Student: A glutamine sits amid glutamates and leucines on the helical face of our target, a DUF465 domain-containing protein. How does our nanobody meet it?

The target sequence is: MVKPEKRIEEDGMSNTPHELAEDFPDKVDLIHTLKEKDAHFAKLFDEYHEINGAVHRAETDIEPTDDLHLTEMRKQRMHLKDEIAHILNHQEDA

The starting nanobody is: QVQLVETGGGLVQPGGSLRLSCTASGFTGTPIMMTWYRQAPGKQRELVAVIFNHGGRTNYTDSVRGRFTISRDNTKNMVYLQMNSLKPEDTAVYYCNVLNSSSWGQGTQVTVSS

Tutor: That is target Q76, touched by F52, H54 and R57 in the binder's CDR2 loop. Numbering runs sequentially along each chain, with no antibody scheme. All structures and outcomes here are computed predictions, plausible but not confirmed by measurement. Each step is compared with the best design so far, the reference.

Student: What does N100S do in CDR3?

Tutor: Predicted binding is essentially unchanged, so the reference stays. The asparagine only grazes target A54 and R57, and serine makes no lasting contact, so there seems little to lose.

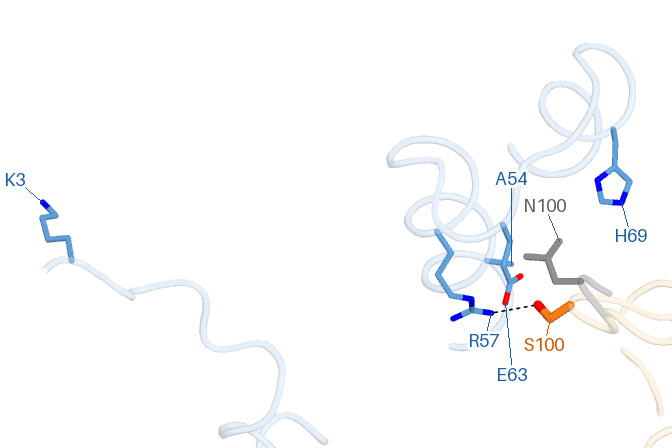
N100S near target A54 and R57, with the old side chain gray, the new one orange and target residues blue. Throughout, dashed lines are the polar contacts of just the one model drawn; some don't hold up in repeat predictions, and the text doesn't count them.

Student: And R57A and N59R in CDR2, together with N100S?

Tutor: They are predicted to weaken binding. Binder R57 forms a salt bridge with target E72, hydrogen-bonds to Q76 and rests against H79, while binder N59 also hydrogen-bonds to E72. The variant cannot be placed reliably, but disruption of this polar network is a plausible cause.

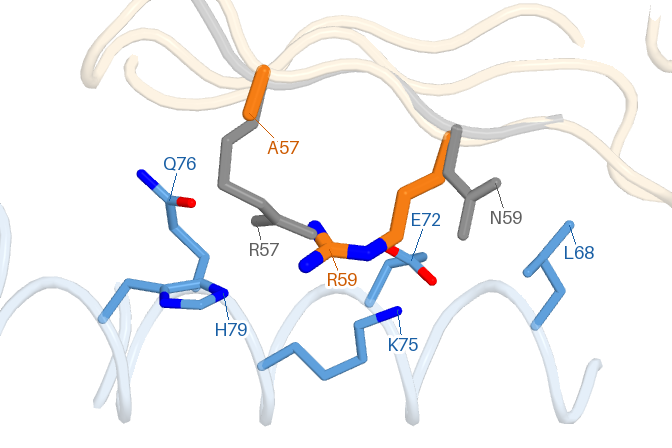
N59R and R57A laid onto the earlier pose, near target E72, Q76 and H79.

Student: What about R57K alone?

Tutor: It is a poorer predicted binder, with an uncertain pose. Lysine keeps the charge, so arginine's reach and branched tip may matter for linking target E72 and Q76.

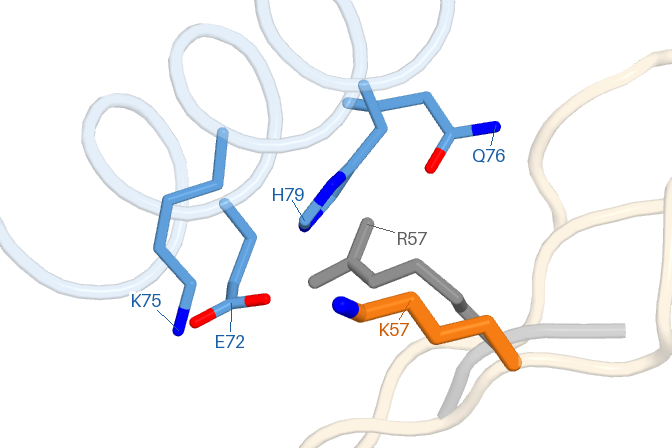
R57K laid onto the earlier pose, beside target E72 and Q76.

Student: Suppose we combine F52Y, H54K and L99F.

Tutor: The modelled interaction gets weaker. Binder F52 lies against target E72 and Q76, and binder H54 against target L44 and L80. In CDR3, L99 meets target I51, A54 and M73. Added bulk or charge could upset this packing, but no dependable pose emerges and no replacement can be singled out.

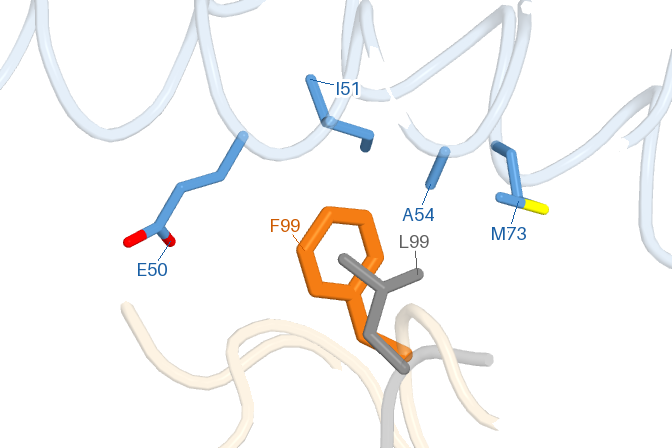
L99F among target I51, A54 and M73.

Student: How do H54L, R57T and N100E fare?

Tutor: Their predicted effect is negative. Leucine cannot make histidine's hydrogen bond to target E83, and threonine cannot form a salt bridge with target E72. Those losses are inferred, since the variant's placement is unclear.

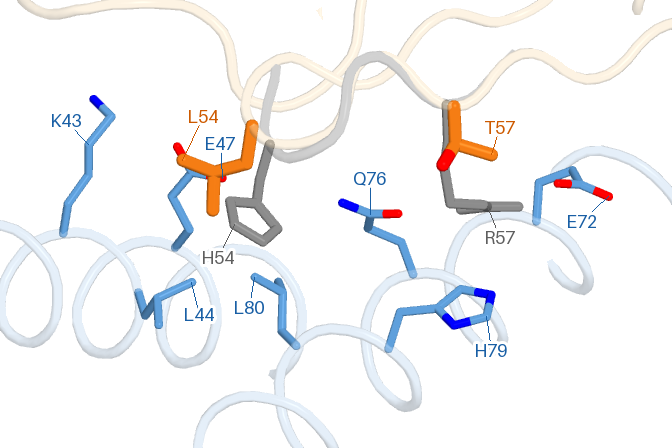
H54L and R57T laid onto the earlier pose, near target L44, E72 and Q76.

Student: What happens with F52W?

Tutor: It is predicted to destabilize the complex. The larger ring may not fit where phenylalanine meets target E72 and Q76, though there is no trustworthy pose to show it.

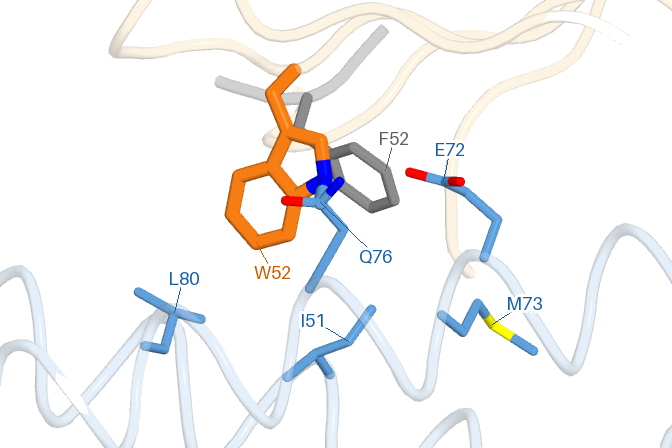
F52W near target E72, M73 and Q76.

Student: And H54Y?

Tutor: This is predicted to strengthen binding and becomes the reference. Tyrosine keeps the packing against target L44 and L80 and the backbone hydrogen bond to Q76. It gives up the hydrogen bond to target E83 but lies against both E83 and H79, suggesting that a broader ring covers this patch better. Binder N100 also gains a hydrogen bond to target R57.

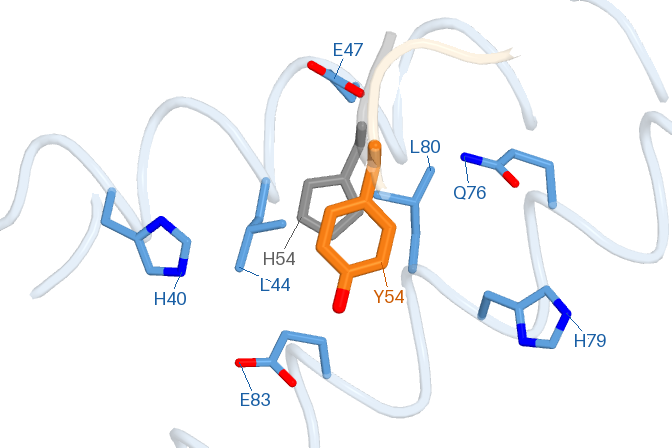
H54Y beside target L44, H79, L80 and E83.

Student: What does M33D do in CDR1?

Tutor: The modelled interaction gets much weaker, and the pose becomes unreliable. Methionine nestles against target H69 and M73. A short, charged aspartate probably loses that packing and is costly to shield from water.

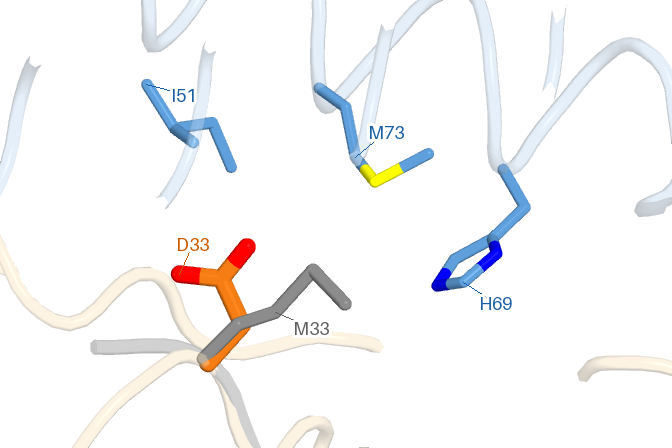
M33D laid onto the earlier pose, near target H69 and M73.

Student: How about R57L in the binder?

Tutor: It is predicted to weaken binding. Leucine still touches target H79 but loses the E72 salt bridge and Q76 hydrogen bond. Packing alone apparently cannot replace them.

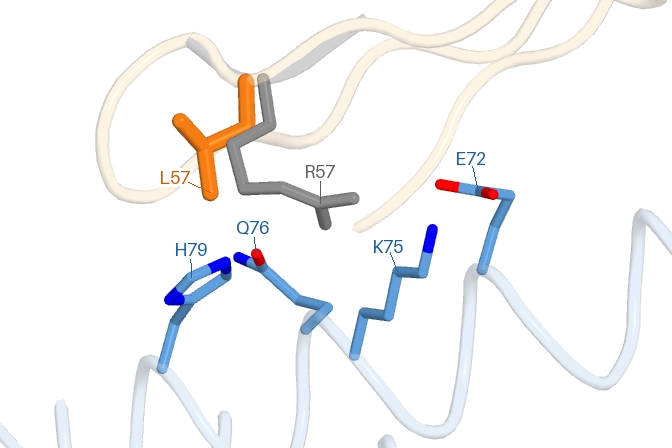
R57L beside target E72, Q76 and H79.

Student: And Y54P?

Tutor: That is a far poorer predicted binder, with no settled placement. Proline removes the aromatic ring from target L44, H79, L80 and E83, and its constrained backbone may distort the loop where it bonds to Q76.

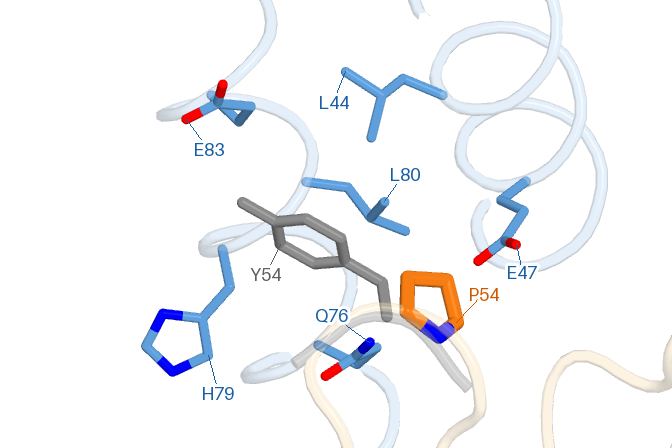
Y54P laid onto the earlier pose, near target L44, Q76 and L80.

Student: What comes of V50Y, F52Y and Y54I together?

Tutor: They are predicted to destabilize the complex severely. Binder V50 and F52 both touch target E72, so two tyrosines might crowd it, while isoleucine removes the ring at binder position 54. The pose is doubtful, and these effects cannot be separated.

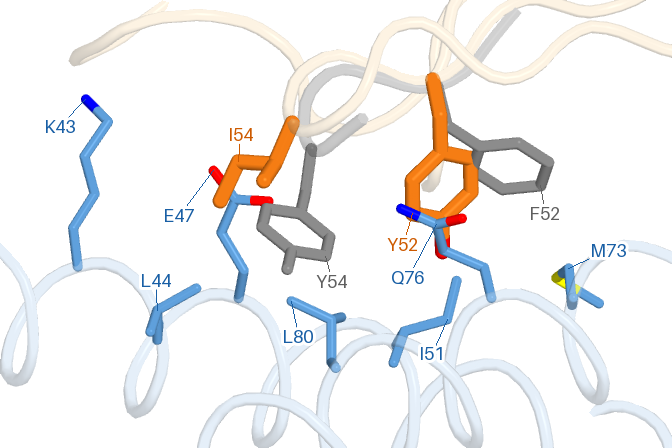
Y54I and F52Y laid onto the earlier pose, near target L44, M73 and Q76.

Student: What about N59S?

Tutor: The predicted effect is positive, and S59 joins Y54 in the reference. Serine, like asparagine, touches target E72 and hydrogen-bonds to it, so the contacts don't explain the gain.

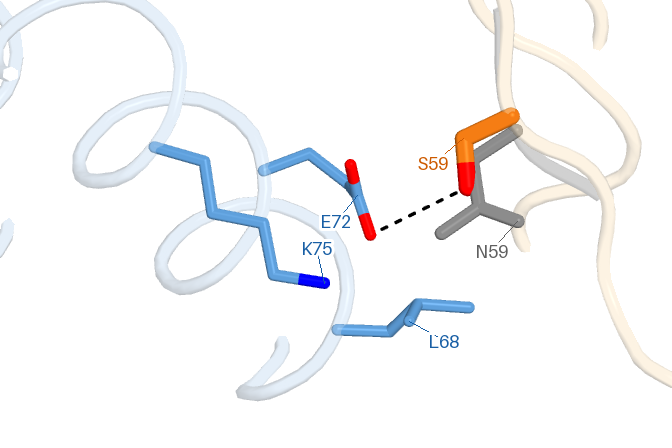
N59S near target L68, E72 and K75.

Student: And N97Q in CDR3?

Tutor: The modelled interaction stays about level, so the replacement is not kept. Neither amide holds a steady contact with the target in this pose.

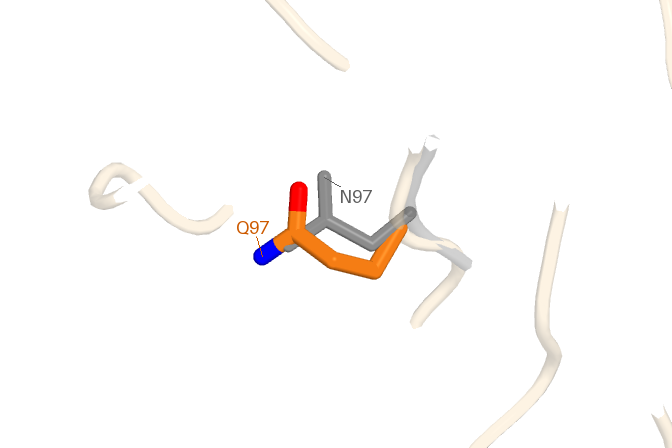
N97Q, with no target residue close enough to draw.

Student: What do F52R, N53Y and G55L do in CDR2?

Tutor: They give a better predicted binder, our new reference. Where phenylalanine lies against target E72, M73 and Q76, arginine forms salt bridges with E47 and E83, hydrogen-bonds to Q76 and leans on L80. Binder Y53 loses asparagine's hydrogen bond to target E47, and binder L55 only brushes target H40.

The pose also shifts: framework L47 leaves target L68 and H69, while framework Y37 engages both. Pairing arginine with two acids is an attractive explanation, but all three replacements arrive together.

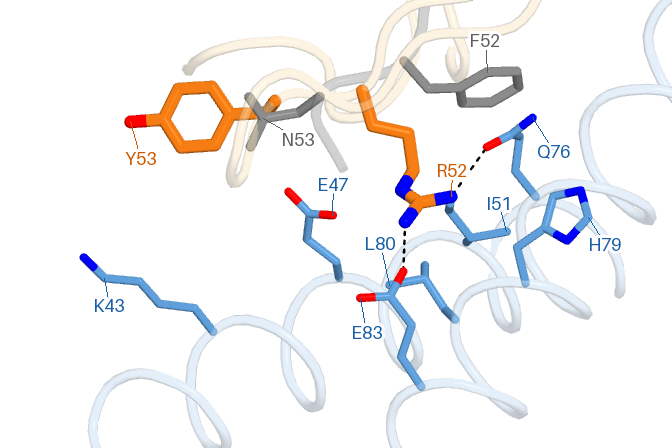
F52R and N53Y near target E47, Q76 and E83.

Student: From there, what does R52H do?

Tutor: It is predicted to weaken binding greatly. Histidine retains the contacts with target Q76 and L80, but both salt bridges vanish, as does a backbone hydrogen bond between binder S101 and target T65. This suggests the position needs a long, positively charged side chain in this pose.

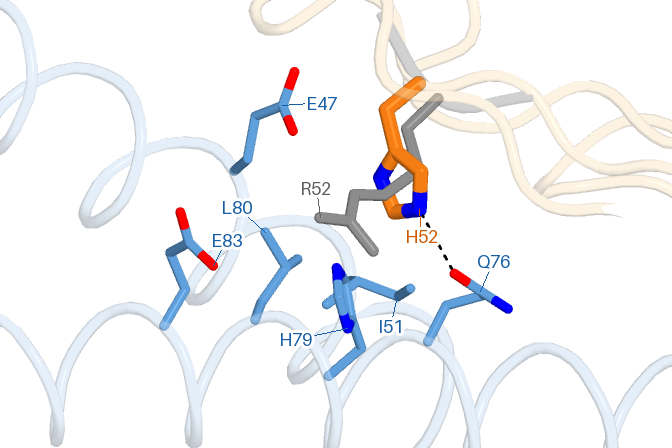
R52H near target E47, Q76, L80 and E83.

Student: How about Y53N, S59N and S102D?

Tutor: The predicted effect is strongly negative. Binder N53 and N59 gain hydrogen bonds to target Q76 and E72, respectively, while D102 in CDR3 loses a faint contact with target P64 and T65. The pose moves again, separating binder M33 from target Q76 and costing binder Y37 its packing with target L68 and its bond to H69. Those losses may outweigh the new bonds.

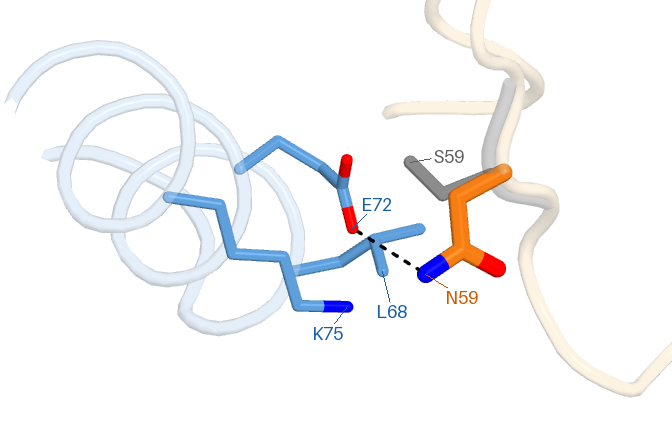
S59N near target L68 and E72, with the old binder laid onto the new pose.

Student: And N100R?

Tutor: Predicted binding hardly moves, and the reference stands. Asparagine only skims target E50. Arginine makes a salt bridge with target E63 but approaches the target's positive R57, so attraction and repulsion may cancel.

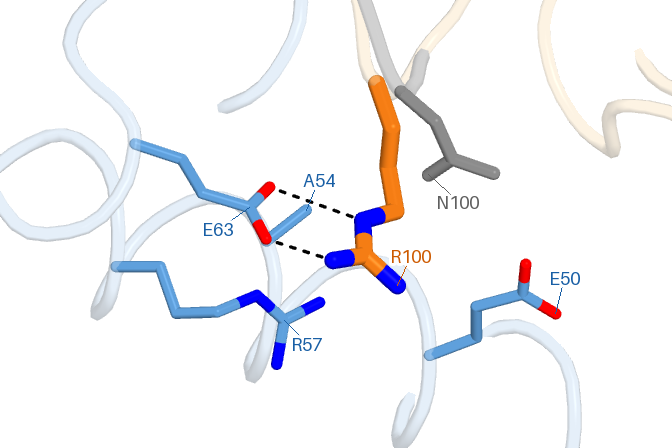
N100R near target E50, R57 and E63.

Student: What does Y54R do?

Tutor: The modelled interaction becomes far weaker. In the reference's shifted pose, tyrosine lies against target H40, K43, L44 and E47 and hydrogen-bonds to H40. Arginine keeps the backbone bond to target E47 and gains a salt bridge with E50, but abandons H40, K43 and L44. Binder S101 also loses its bond to target T65. The charge pair seems a poor trade for these contacts.

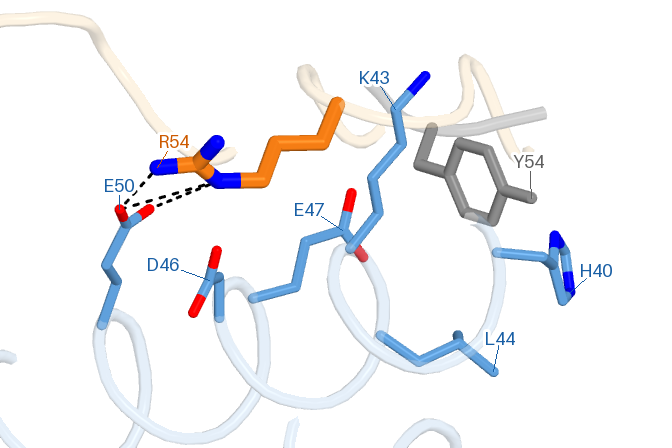
Y54R near target H40, L44, E47 and E50.

Student: And Y54T with S59D and V98L?

Tutor: They are predicted to destabilize the complex sharply. Threonine touches target L44 and hydrogen-bonds to E47, but loses H40 and K43, while binder R52 loses its salt bridge with target E47. Binder D59 finds no steady partner, and binder L98 preserves valine's backbone bond to target H69. The missing ring is a likely contributor, though this step doesn't isolate it.

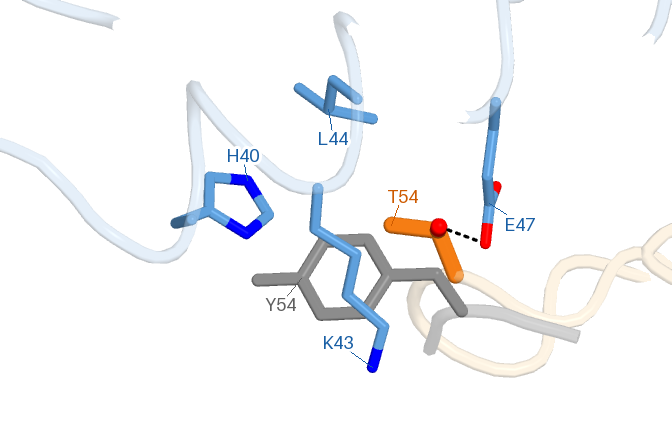
Y54T beside target H40, K43, L44 and E47.

Student: Which design comes out best overall?

Tutor: The one carrying F52R, N53Y, H54Y, G55L and N59S. It is a far better predicted binder than the start, with a confidently modelled interface.

Its sequence is: QVQLVETGGGLVQPGGSLRLSCTASGFTGTPIMMTWYRQAPGKQRELVAVIRYYLGRTSYTDSVRGRFTISRDNTKNMVYLQMNSLKPEDTAVYYCNVLNSSSWGQGTQVTVSS

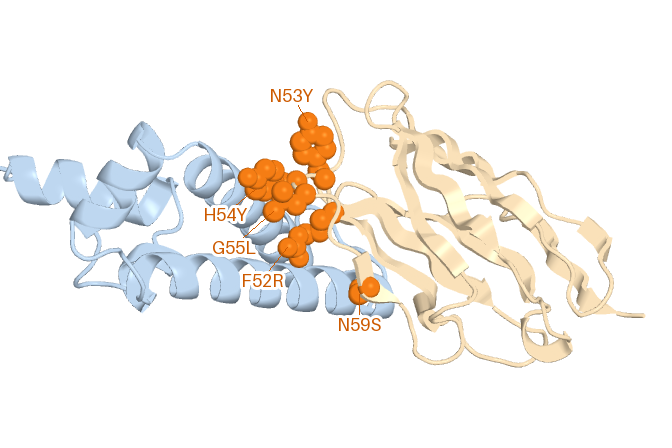
The final complex, with the target pale blue, the binder pale orange and side chains that differ from the start as orange spheres.

Student: So what does this target want from a binder?

Tutor: The predictions favor a CDR2 that combines positive charge with an aromatic surface. Binder R52 bridges target E47 and E83 while bonding to Q76, and binder Y54 covers target H40, K43 and L44. Binder R57 ends up paired with target E83, although its alternatives are compared only in the earlier pose.

Around them, the model favors hydrophobic packing: binder I32 and L99 against target I51, binder M33 and L99 against target M73, and framework Y37 against target L68 and H69. The CDR3 backbone adds hydrogen bonds to target H69 and T65, while binder position 100 tolerates serine or arginine.

The predictions argue against removing the aromatic ring at binder position 54, replacing either CDR2 arginine, or putting aspartate at position 33. An extra hydrogen bond or salt bridge is not expected to help much if it costs the packing already in place.